# Tuning an antibody interface against an Actinomycetes transposase

The target is a transposase from Actinomycetes, possibly just one domain of it. The site combines an N-terminal strand, the charged loop after it, a helical stretch, and a tryptophan with arginines nearby.

Target sequence: MAVEFVGIDPSTDRDHCPTVWVDPDAQEILFQGWNPRPETQADCEGTSPANGPVPDNEAIVRLPARMVPMIREACDAIERAQLR

Starting antibody Fv: VH: QVQLQESGPGLVKPSETLSLTCTVSGGSLIGKHVSWGWIRQPPGKGLEWIGSIVLGEITEYNPSLKSRVTISVDTSKNQFSLKMNSMTAADTAVYYCARRELDIFRLLGRLDVELKVYWGQGTLVTVSS VL: QSALTQPPSVSGAPGQRVAISCTGSSADVELKASVHWYQQLPRTAPKLLIYGSDLRPSGVPDRFSGSQSGTSASLVITGLQPEDEADYFCQSLDIDENAQVFGTGTKVTVL

Co-folded model of the target and the binder:
């Protein structure tokens, strides 16, 4: 099994829920989050050193601060999964 | 099994600060998919969310109240608290504390959730001039 | 911020079906998060009745059902009984403001 569940937004439930997974084989953390508001999208694009607008194969997502502990848990899990 | 008990003054003078405490028994205050909230209900009216705290540290507030509300936790006493500054007659209400818990389980090989919400009895706070 | 809109009251005879709507406070505003429903009997704290738009917690009779589509959600009570006389509130998350929002409340009267 490639994708491992870490945590889900405690303020939502089954639907439309920010969620965090890890994929140790791919060495990735996966996020489900809300779409940014247009002004947030613009602010991110305006403050990034990356060139140009966010391309179609990339996305910005919003995760509320209450997801931080689960993001931290995912970071720890990926670090533990690294070989030597 | 989880029980919540609100405590604090029933009467607050205008412009003063309300302090309420919710004491939790039968469960841990800290949990990955647990949040603790304060909700109020003016007499004869509807419910209004005041704010919540997650994992004892991450607070969220109703934007219309944020400037005068503080929620905090004391894990050694298994309590969480509400402070609300600058009280007015419009703040007269029954104040509830609540625990919101997502119970995550497997059913037929899939992850699923059940939401559980536990409420205190509520405490009436009157703002009297 | 703004409360979700519900009718102030609905009524029905025992055995009848009643429905309660829950809509965004602004016209055309989509409900972007799941809607939950609470029952509040007189002088008691609210009780979770429906969560995730259409799921019943353990112990809630199957005559209570929920649904959600686009800009509105609905709570339906079939086989209405005298003990169903209560206030009913919807609740959702305003994901733009990251704020919990309750509905204005509906009093169900059993005739």

All structures here are computer-generated, and the effects on binding are predicted from them rather than measured. Numbering runs sequentially along each chain, not by an antibody scheme. Binder residues are marked VH or VL, and unmarked residues belong to the target. Each variant is built on and compared with the working design, meaning the best so far.

## 1. VH p.Ile58Phe

VH Ile58, in CDR-H2, rests against Ala65, Arg66 and Pro69. Between the working design and this variant, neither is the better predicted binder, so the swap is set aside. The larger ring also reaches Val68, apparently too little to matter alone.

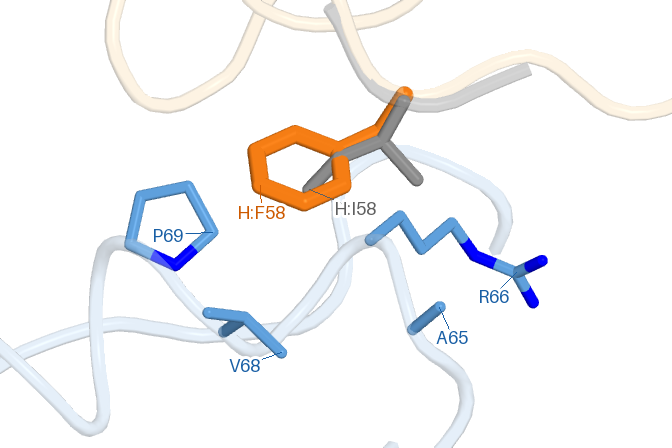
VH p.Ile58Phe beside Ala65, Arg66, Val68 and Pro69, with the old side chain gray, the new one orange and target residues blue. Here and below, any dashes link polar atoms that lie close in one sampled model; a bond that most other predictions lack is treated as absent in the text.

## 2. VH p.Leu102Ile; VL p.Lys32Tyr, p.Ser53Asp

VH Leu102 in CDR-H3 touches Pro10 and Asp13, VL Lys32 grazes His16, and VL Ser53 has no stable partner. With these swaps, the binder may well bind just as before, by prediction, and none is kept. VH Ile102 loses Asp13, VL Tyr32 holds nothing, and VL Asp53 sits near the similarly charged Asp15. A new salt bridge from VL Asp96 to Arg37 may compensate.

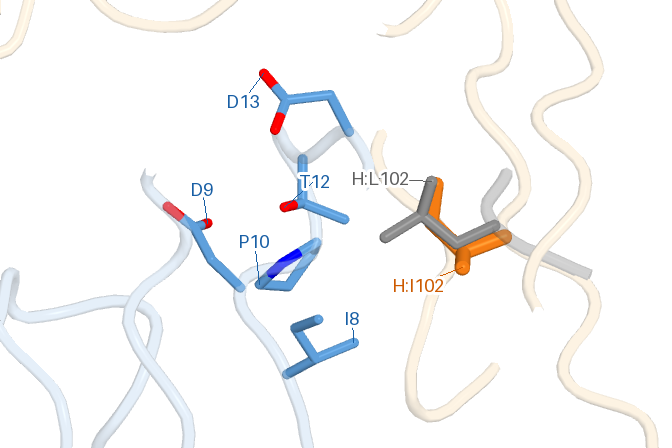
VH p.Leu102Ile with Ile8, Pro10 and Asp13.

## 3. VH p.Val54Thr, p.Ile58Phe; VL p.Tyr51Arg, p.Gly52Pro

VH Val54 contacts Pro10 and Arg66, and VH Ile58 lies on the helix. The framework residue VL Tyr51 brushes Asp13, to which the VL Gly52 backbone hydrogen-bonds. Try these together and binding rises, per the model, making this the working design.

VL Arg51 forms a salt bridge with Asp13, while VL Pro52 and VH Leu115 pack against that residue. VH Thr54 keeps only Arg66, and VH Phe58 adds Val68. The new charge pair plausibly outweighs placing VL Arg51 near Arg14, though its effect is not isolated.

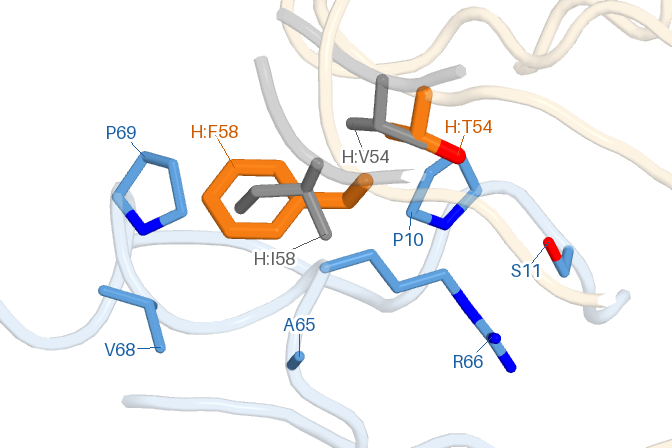
VH p.Ile58Phe and p.Val54Thr with Pro10, Arg66, Val68 and Pro69.

## 4. VL p.Asn98Asp

VL Asn98, in CDR-L3, hydrogen-bonds to Arg66. Of the two designs, the better predicted binder is the variant, which is carried forward. Aspartate preserves the packing against Trp34 and turns the hydrogen bond into a salt bridge. The likely benefit is complementary charge with almost no change in shape.

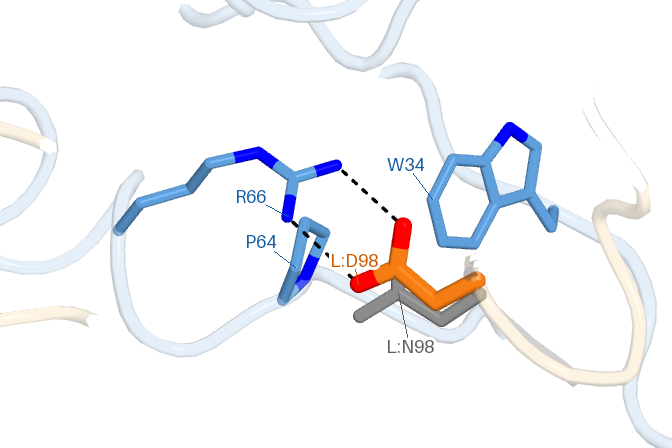
VL p.Asn98Asp with Trp34, Pro64 and Arg66.

## 5. VH p.Ile30Leu, p.Trp36Asn; VL p.Ser53Phe

Neither CDR-H1 residue has a lasting target contact, and VL Ser53 in CDR-L2 only skims Arg14 and Asp15. With these swaps, the binder is expected to bind far more avidly, and all enter the working design.

VL Phe53 lies against Asp15, while the new VH residues still have no steady partner. Elsewhere, VH His33 gains Phe5 and the VL Pro52 backbone bonds to Arg14. The loops may have resettled, but the contacts do not clearly explain so large a gain.

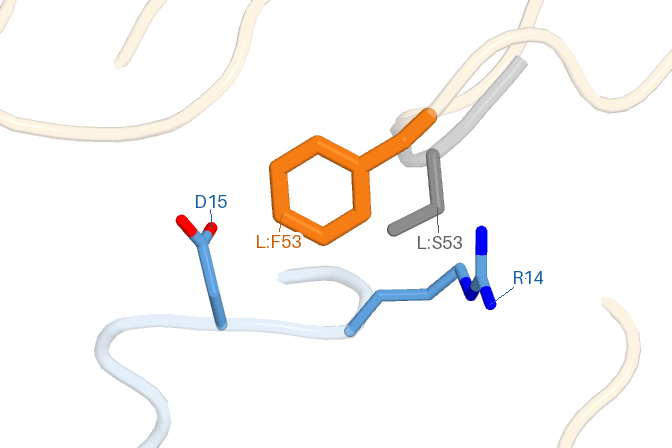
VL p.Ser53Phe with Arg14 and Asp15.

## 6. VH p.Leu102Ile, p.Leu115Tyr; VL p.Ile95Pro

VH Leu102 touches Pro10, VH Leu115 touches Asp13, and VL Ile95 engages Trp34 and Arg62. On trying these, modelled binding drops, so the working design stands. The replacements keep those contacts and VH Ile102 adds Ile8, but VH Arg100 loses its hold on Pro10, Ser11 and Thr12. That indirect loss may be the cost.

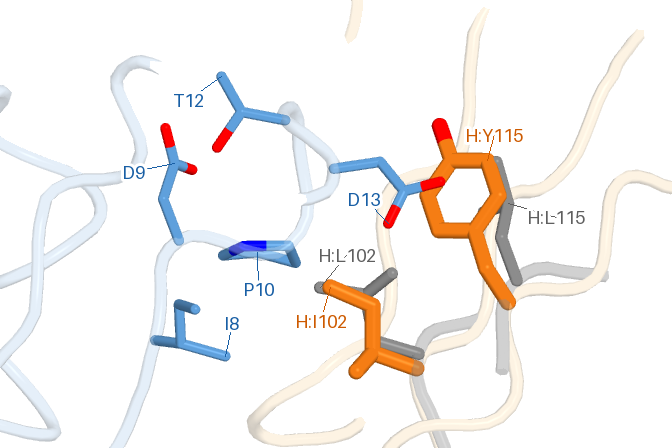
VH p.Leu102Ile and p.Leu115Tyr with Ile8, Pro10 and Asp13.

## 7. VL p.Phe53Gln

VL Phe53 leans on Asp15. Neither design is predicted to outbind the other, and phenylalanine stays. Glutamine only grazes Arg14 and Asp15, while VH Asp112 gains a salt bridge to Arg14. The ring itself therefore seems dispensable.

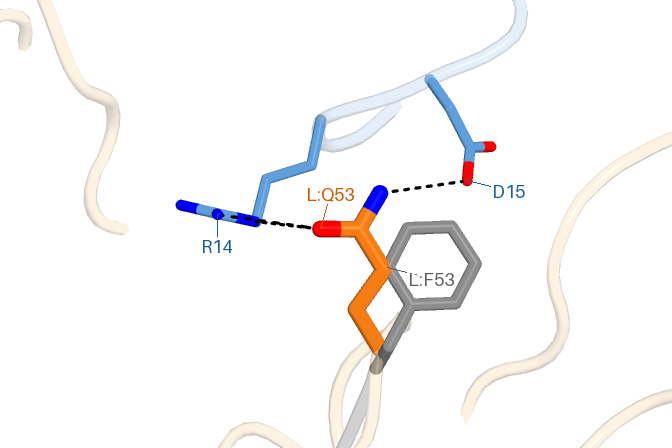
VL p.Phe53Gln with Arg14 and Asp15.

## 8. VH p.Leu55Met; VL p.Ile95Val, p.Asp96Ser

VH Leu55 covers Pro69, while VL Ile95 and VL Asp96 meet Trp34 and Arg37 respectively. With these swaps, the binder is predicted to bind far less avidly, and they are discarded. VH Met55 scarcely reaches Pro69 and VL Ser96 loses Arg37, although VL Val95 adds His16 and the backbone bonds to Arg62 survive. Looser packing and less negative charge near the arginines could both contribute.

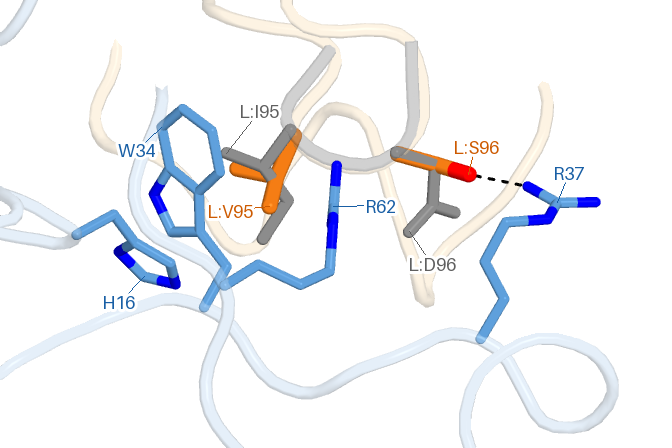
VL p.Ile95Val and p.Asp96Ser with His16, Trp34, Arg37 and Arg62.

## 9. VH p.Val34Glu, p.Ile104Met; VL p.Ser34Gly, p.Pro52Met

VH Val34 brushes Pro10 and VH Ile104 contacts Phe5. VL Ser34 hydrogen-bonds to Asp15, and the VL Pro52 backbone to Arg14. Try this set and binding falls steeply, per the model, so it is dropped.

The VH replacements touch what they did before. VL Gly34 lets go of Asp15, and VL Met52 trades the Arg14 bond for packing against Asp13 and Asp15. Lost hydrogen bonds and more flexible loops are plausible causes.

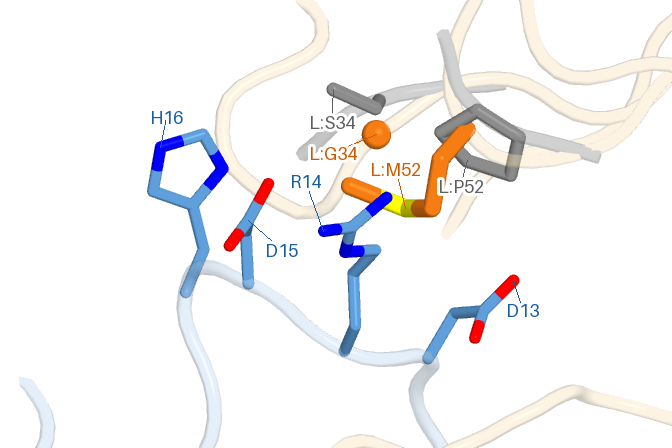
VL p.Pro52Met and p.Ser34Gly with Asp13, Arg14, Asp15 and His16.

## 10. VH p.Ser35Thr; VL p.Ala33His, p.Asp98Tyr

VH Ser35 sits against Pro10, VL Ala33 sits against His16, and VL Asp98 pairs with Arg66. Of the two, the better predicted binder is the working design, which stays. VL Tyr98 reaches Pro64 and Arg62 but forfeits the salt bridge, and the other replacements make only glancing contact. Extra bulk seems a poor substitute for charge and close fit.

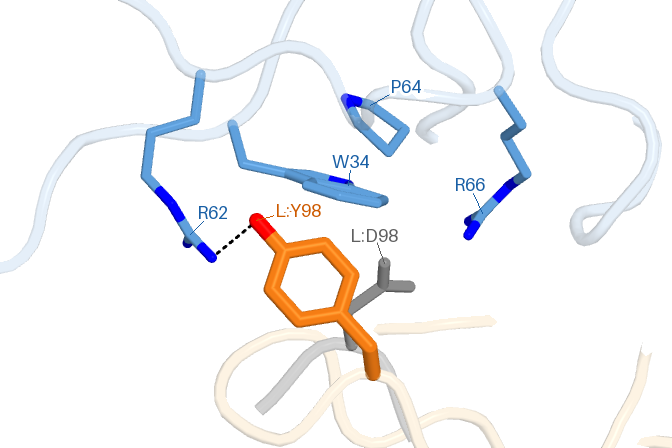
VL p.Asp98Tyr with Trp34, Arg62, Pro64 and Arg66.

## 11. VH p.Val34Leu, p.Ser35Pro; VL p.Leu93Phe, p.Asp98Ala

VH Val34 lightly touches Pro10, against which VH Ser35 packs. VL Leu93 and VL Asp98 contact Trp34, the latter also pairing with Arg66. With these swaps, the binder is expected to bind far less avidly, and none is retained. The model cannot place it reliably, so there are no new contacts to interpret. Lost charge or backbone strain from proline are only guesses.

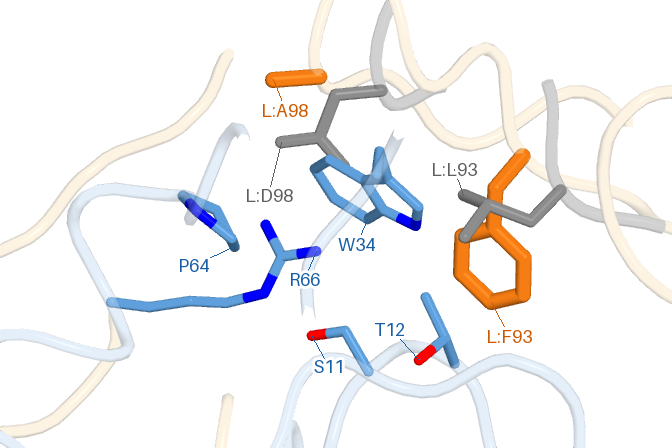
VL p.Leu93Phe and p.Asp98Ala with Ser11, Trp34 and Arg66.

## 12. VH p.Lys32Arg, p.Leu102Phe; VL p.Asp96Tyr

VH Lys32 engages Glu73, Met70 and the Val6 backbone. VH Leu102 touches Pro10, and VL Asp96 meets Arg37 and Arg62. Try these and computed binding drops, leaving the working design in place. VH Arg32 loses the Glu73 salt bridge despite keeping its charge, and VL Tyr96 loses the backbone bond to Arg62. VH Phe102 adds Ile8 and Asp13, apparently without making up the difference.

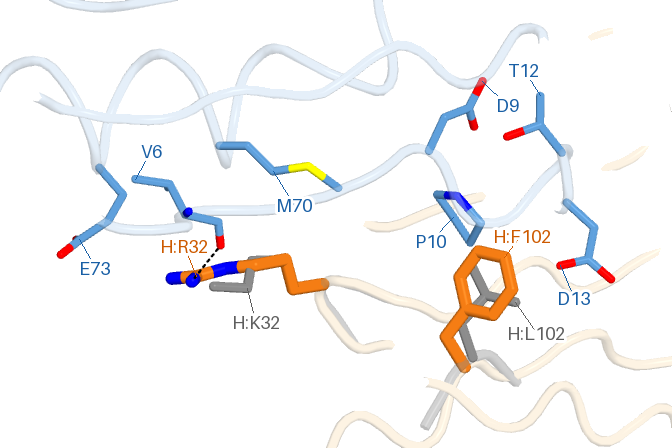
VH p.Lys32Arg and p.Leu102Phe with Val6, Pro10, Asp13, Met70 and Glu73.

## 13. VH p.Arg100Ser; VL p.Lys32His, p.Asp98Trp

VH Arg100 hydrogen-bonds to the backbone of Pro10 and Thr12. The VL Lys32 backbone bonds to His16, and VL Asp98 pairs with Arg66. The better predicted binder, by far, is the working design, so it remains. All those polar links disappear, which probably outweighs the broad contact VL Trp98 makes with Pro18, Trp34, Arg62, Leu63 and Pro64.

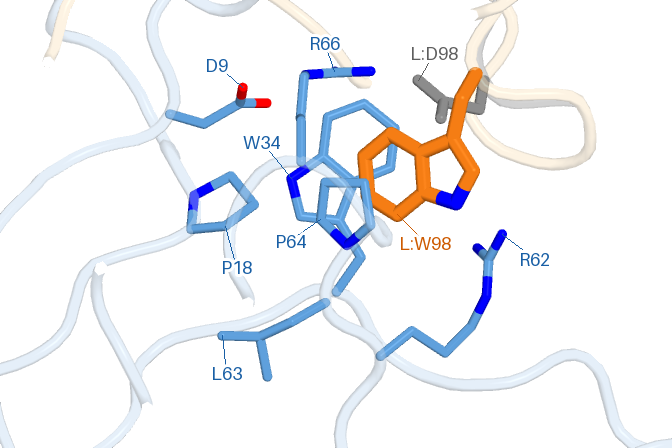
VL p.Asp98Trp with Pro18, Trp34, Arg62, Pro64 and Arg66.

## 14. VH p.Arg100Asn

Besides its bonds to Pro10 and Thr12, VH Arg100 in CDR-H3 lies along Ser11. With this swap, the model suggests, the binder may well bind less avidly, so arginine stays. Asparagine only brushes Pro10. It can donate hydrogen bonds too, but is probably too short to make these.

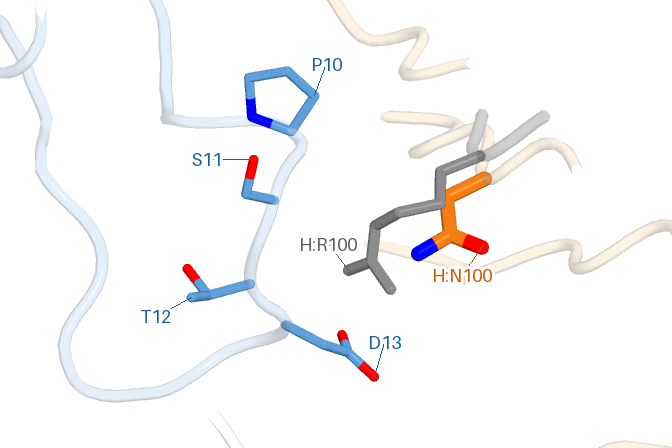
VH p.Arg100Asn with Pro10, Ser11, Thr12 and Asp13.

## 15. VH p.Phe58Leu, p.Val113Thr; VL p.Arg51Thr

VH Phe58 covers Ala65, Arg66 and Val68, VH Val113 skims Asp13 and Arg14, and VL Arg51 pairs with Asp13. On trying these, binding drops sharply, per the model, and none is kept. VH Leu58 retains only Arg66, VL Thr51 disengages, and VH Thr113 gains a hydrogen bond to Arg14. Losing the Asp13 salt bridge along with helix coverage is the likely cost.

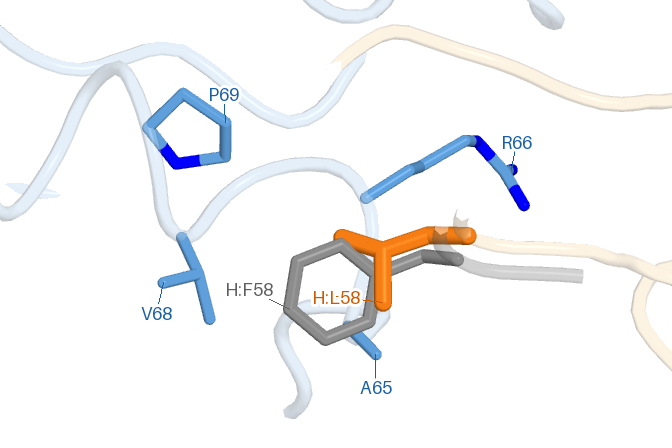
VH p.Phe58Leu with Ala65, Arg66, Val68 and Pro69.

## 16. VL p.Leu55Glu

VL Leu55, in CDR-L2, rests on Arg14. Of the two designs, neither is the better predicted binder, so leucine stays. Glutamate forms a salt bridge with Arg14, but that may only repay the lost packing and the cost of stripping water from the charges.

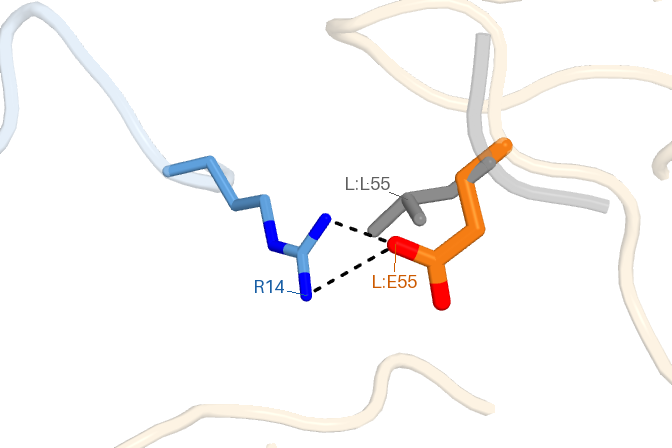
VL p.Leu55Glu with Arg14.

## 17. VH p.Thr54Tyr, p.Val113Tyr; VL p.Lys32Thr, p.Pro52Asn

VH Thr54 touches Arg66, and VH Val113 grazes Asp13 and Arg14. The backbones of VL Lys32 and VL Pro52 bond to His16 and Arg14 respectively. With these swaps, the binder is predicted to bind far less avidly, and the working design stands.

VH Tyr54 hydrogen-bonds to Ser11, and VH Tyr113 to Asp13 and Arg14. However, those VL backbone bonds vanish, as does the bond from VH Arg100 to Thr12. The bulky rings may disturb how the target loop sits, though the VL swaps could equally be responsible.

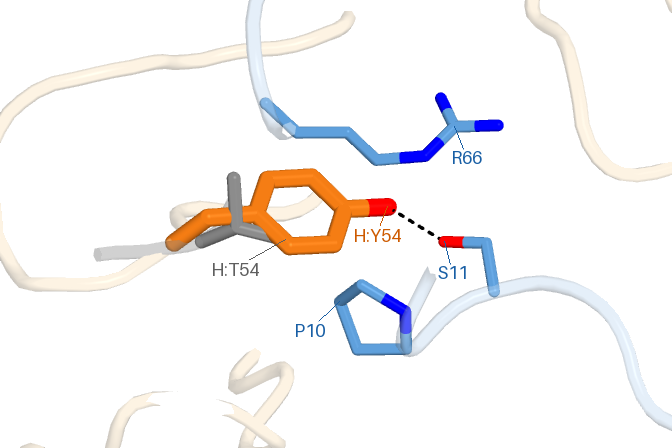
VH p.Thr54Tyr with Pro10, Ser11 and Arg66.

## 18. VH p.Leu102Met

VH Leu102 packs against Pro10. Try methionine and binding holds steady, per the model, so leucine is retained. Methionine keeps Pro10 and adds Ile8, suggesting that extra nonpolar reach here buys little.

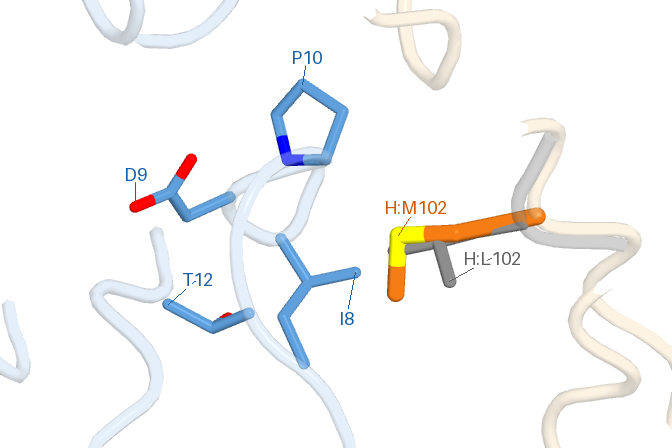
VH p.Leu102Met with Ile8, Asp9, Pro10 and Thr12.

## The resulting design

The best design overall is variant 5, predicted to bind far better than the start, with a confidently modelled interface. It carries VH p.Ile30Leu, p.Trp36Asn, p.Val54Thr and p.Ile58Phe, plus VL p.Tyr51Arg, p.Gly52Pro, p.Ser53Phe and p.Asn98Asp.

Final sequence: VH: QVQLQESGPGLVKPSETLSLTCTVSGGSLLGKHVSNGWIRQPPGKGLEWIGSITLGEFTEYNPSLKSRVTISVDTSKNQFSLKMNSMTAADTAVYYCARRELDIFRLLGRLDVELKVYWGQGTLVTVSS VL: QSALTQPPSVSGAPGQRVAISCTGSSADVELKASVHWYQQLPRTAPKLLIRPFDLRPSGVPDRFSGSQSGTSASLVITGLQPEDEADYFCQSLDIDEDAQVFGTGTKVTVL

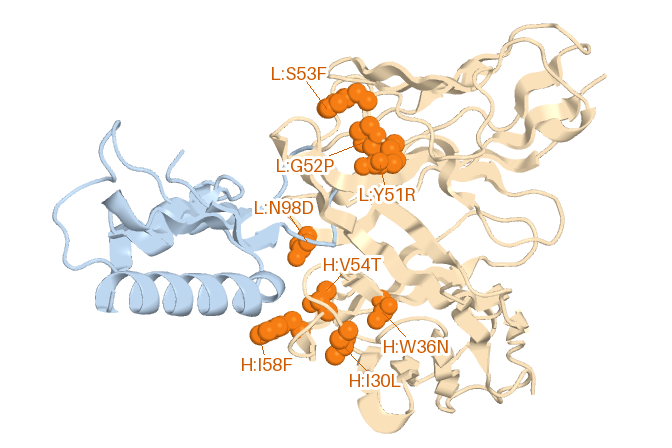
The whole final complex, with the target pale blue, the binder pale orange and side chains that differ from the start as orange spheres.

## What this target wants

The predictions most clearly favor a compact acid at VL 98 facing Arg66, and a long hydrogen-bond donor, arginine, at VH 100 against the Pro10 to Thr12 backbone. Single swaps support both.

Combined swaps point less directly to VL Arg51 opposite Asp13, VL Ser34 at Asp15, VL Pro52 at Arg14, VL Asp96 near Arg37 and Arg62, and VH Lys32 at Glu73. Nonpolar side chains complete the modelled interface: VH Leu55 and VH Phe58 on the helix, VH Ile104 and VH Leu111 on Phe5, and VL Leu93 and VL Ile95 on Trp34. VL 53, VL 55 and VH 102 allow some variation.

The predictions disfavor shortening VH Arg100, trading the VL 98 charge for an aromatic ring, and adding bulk at the expense of existing hydrogen bonds. Above all, they favor keeping the polar network around Pro10 to His16 intact, since a new contact alone often brings no predicted gain.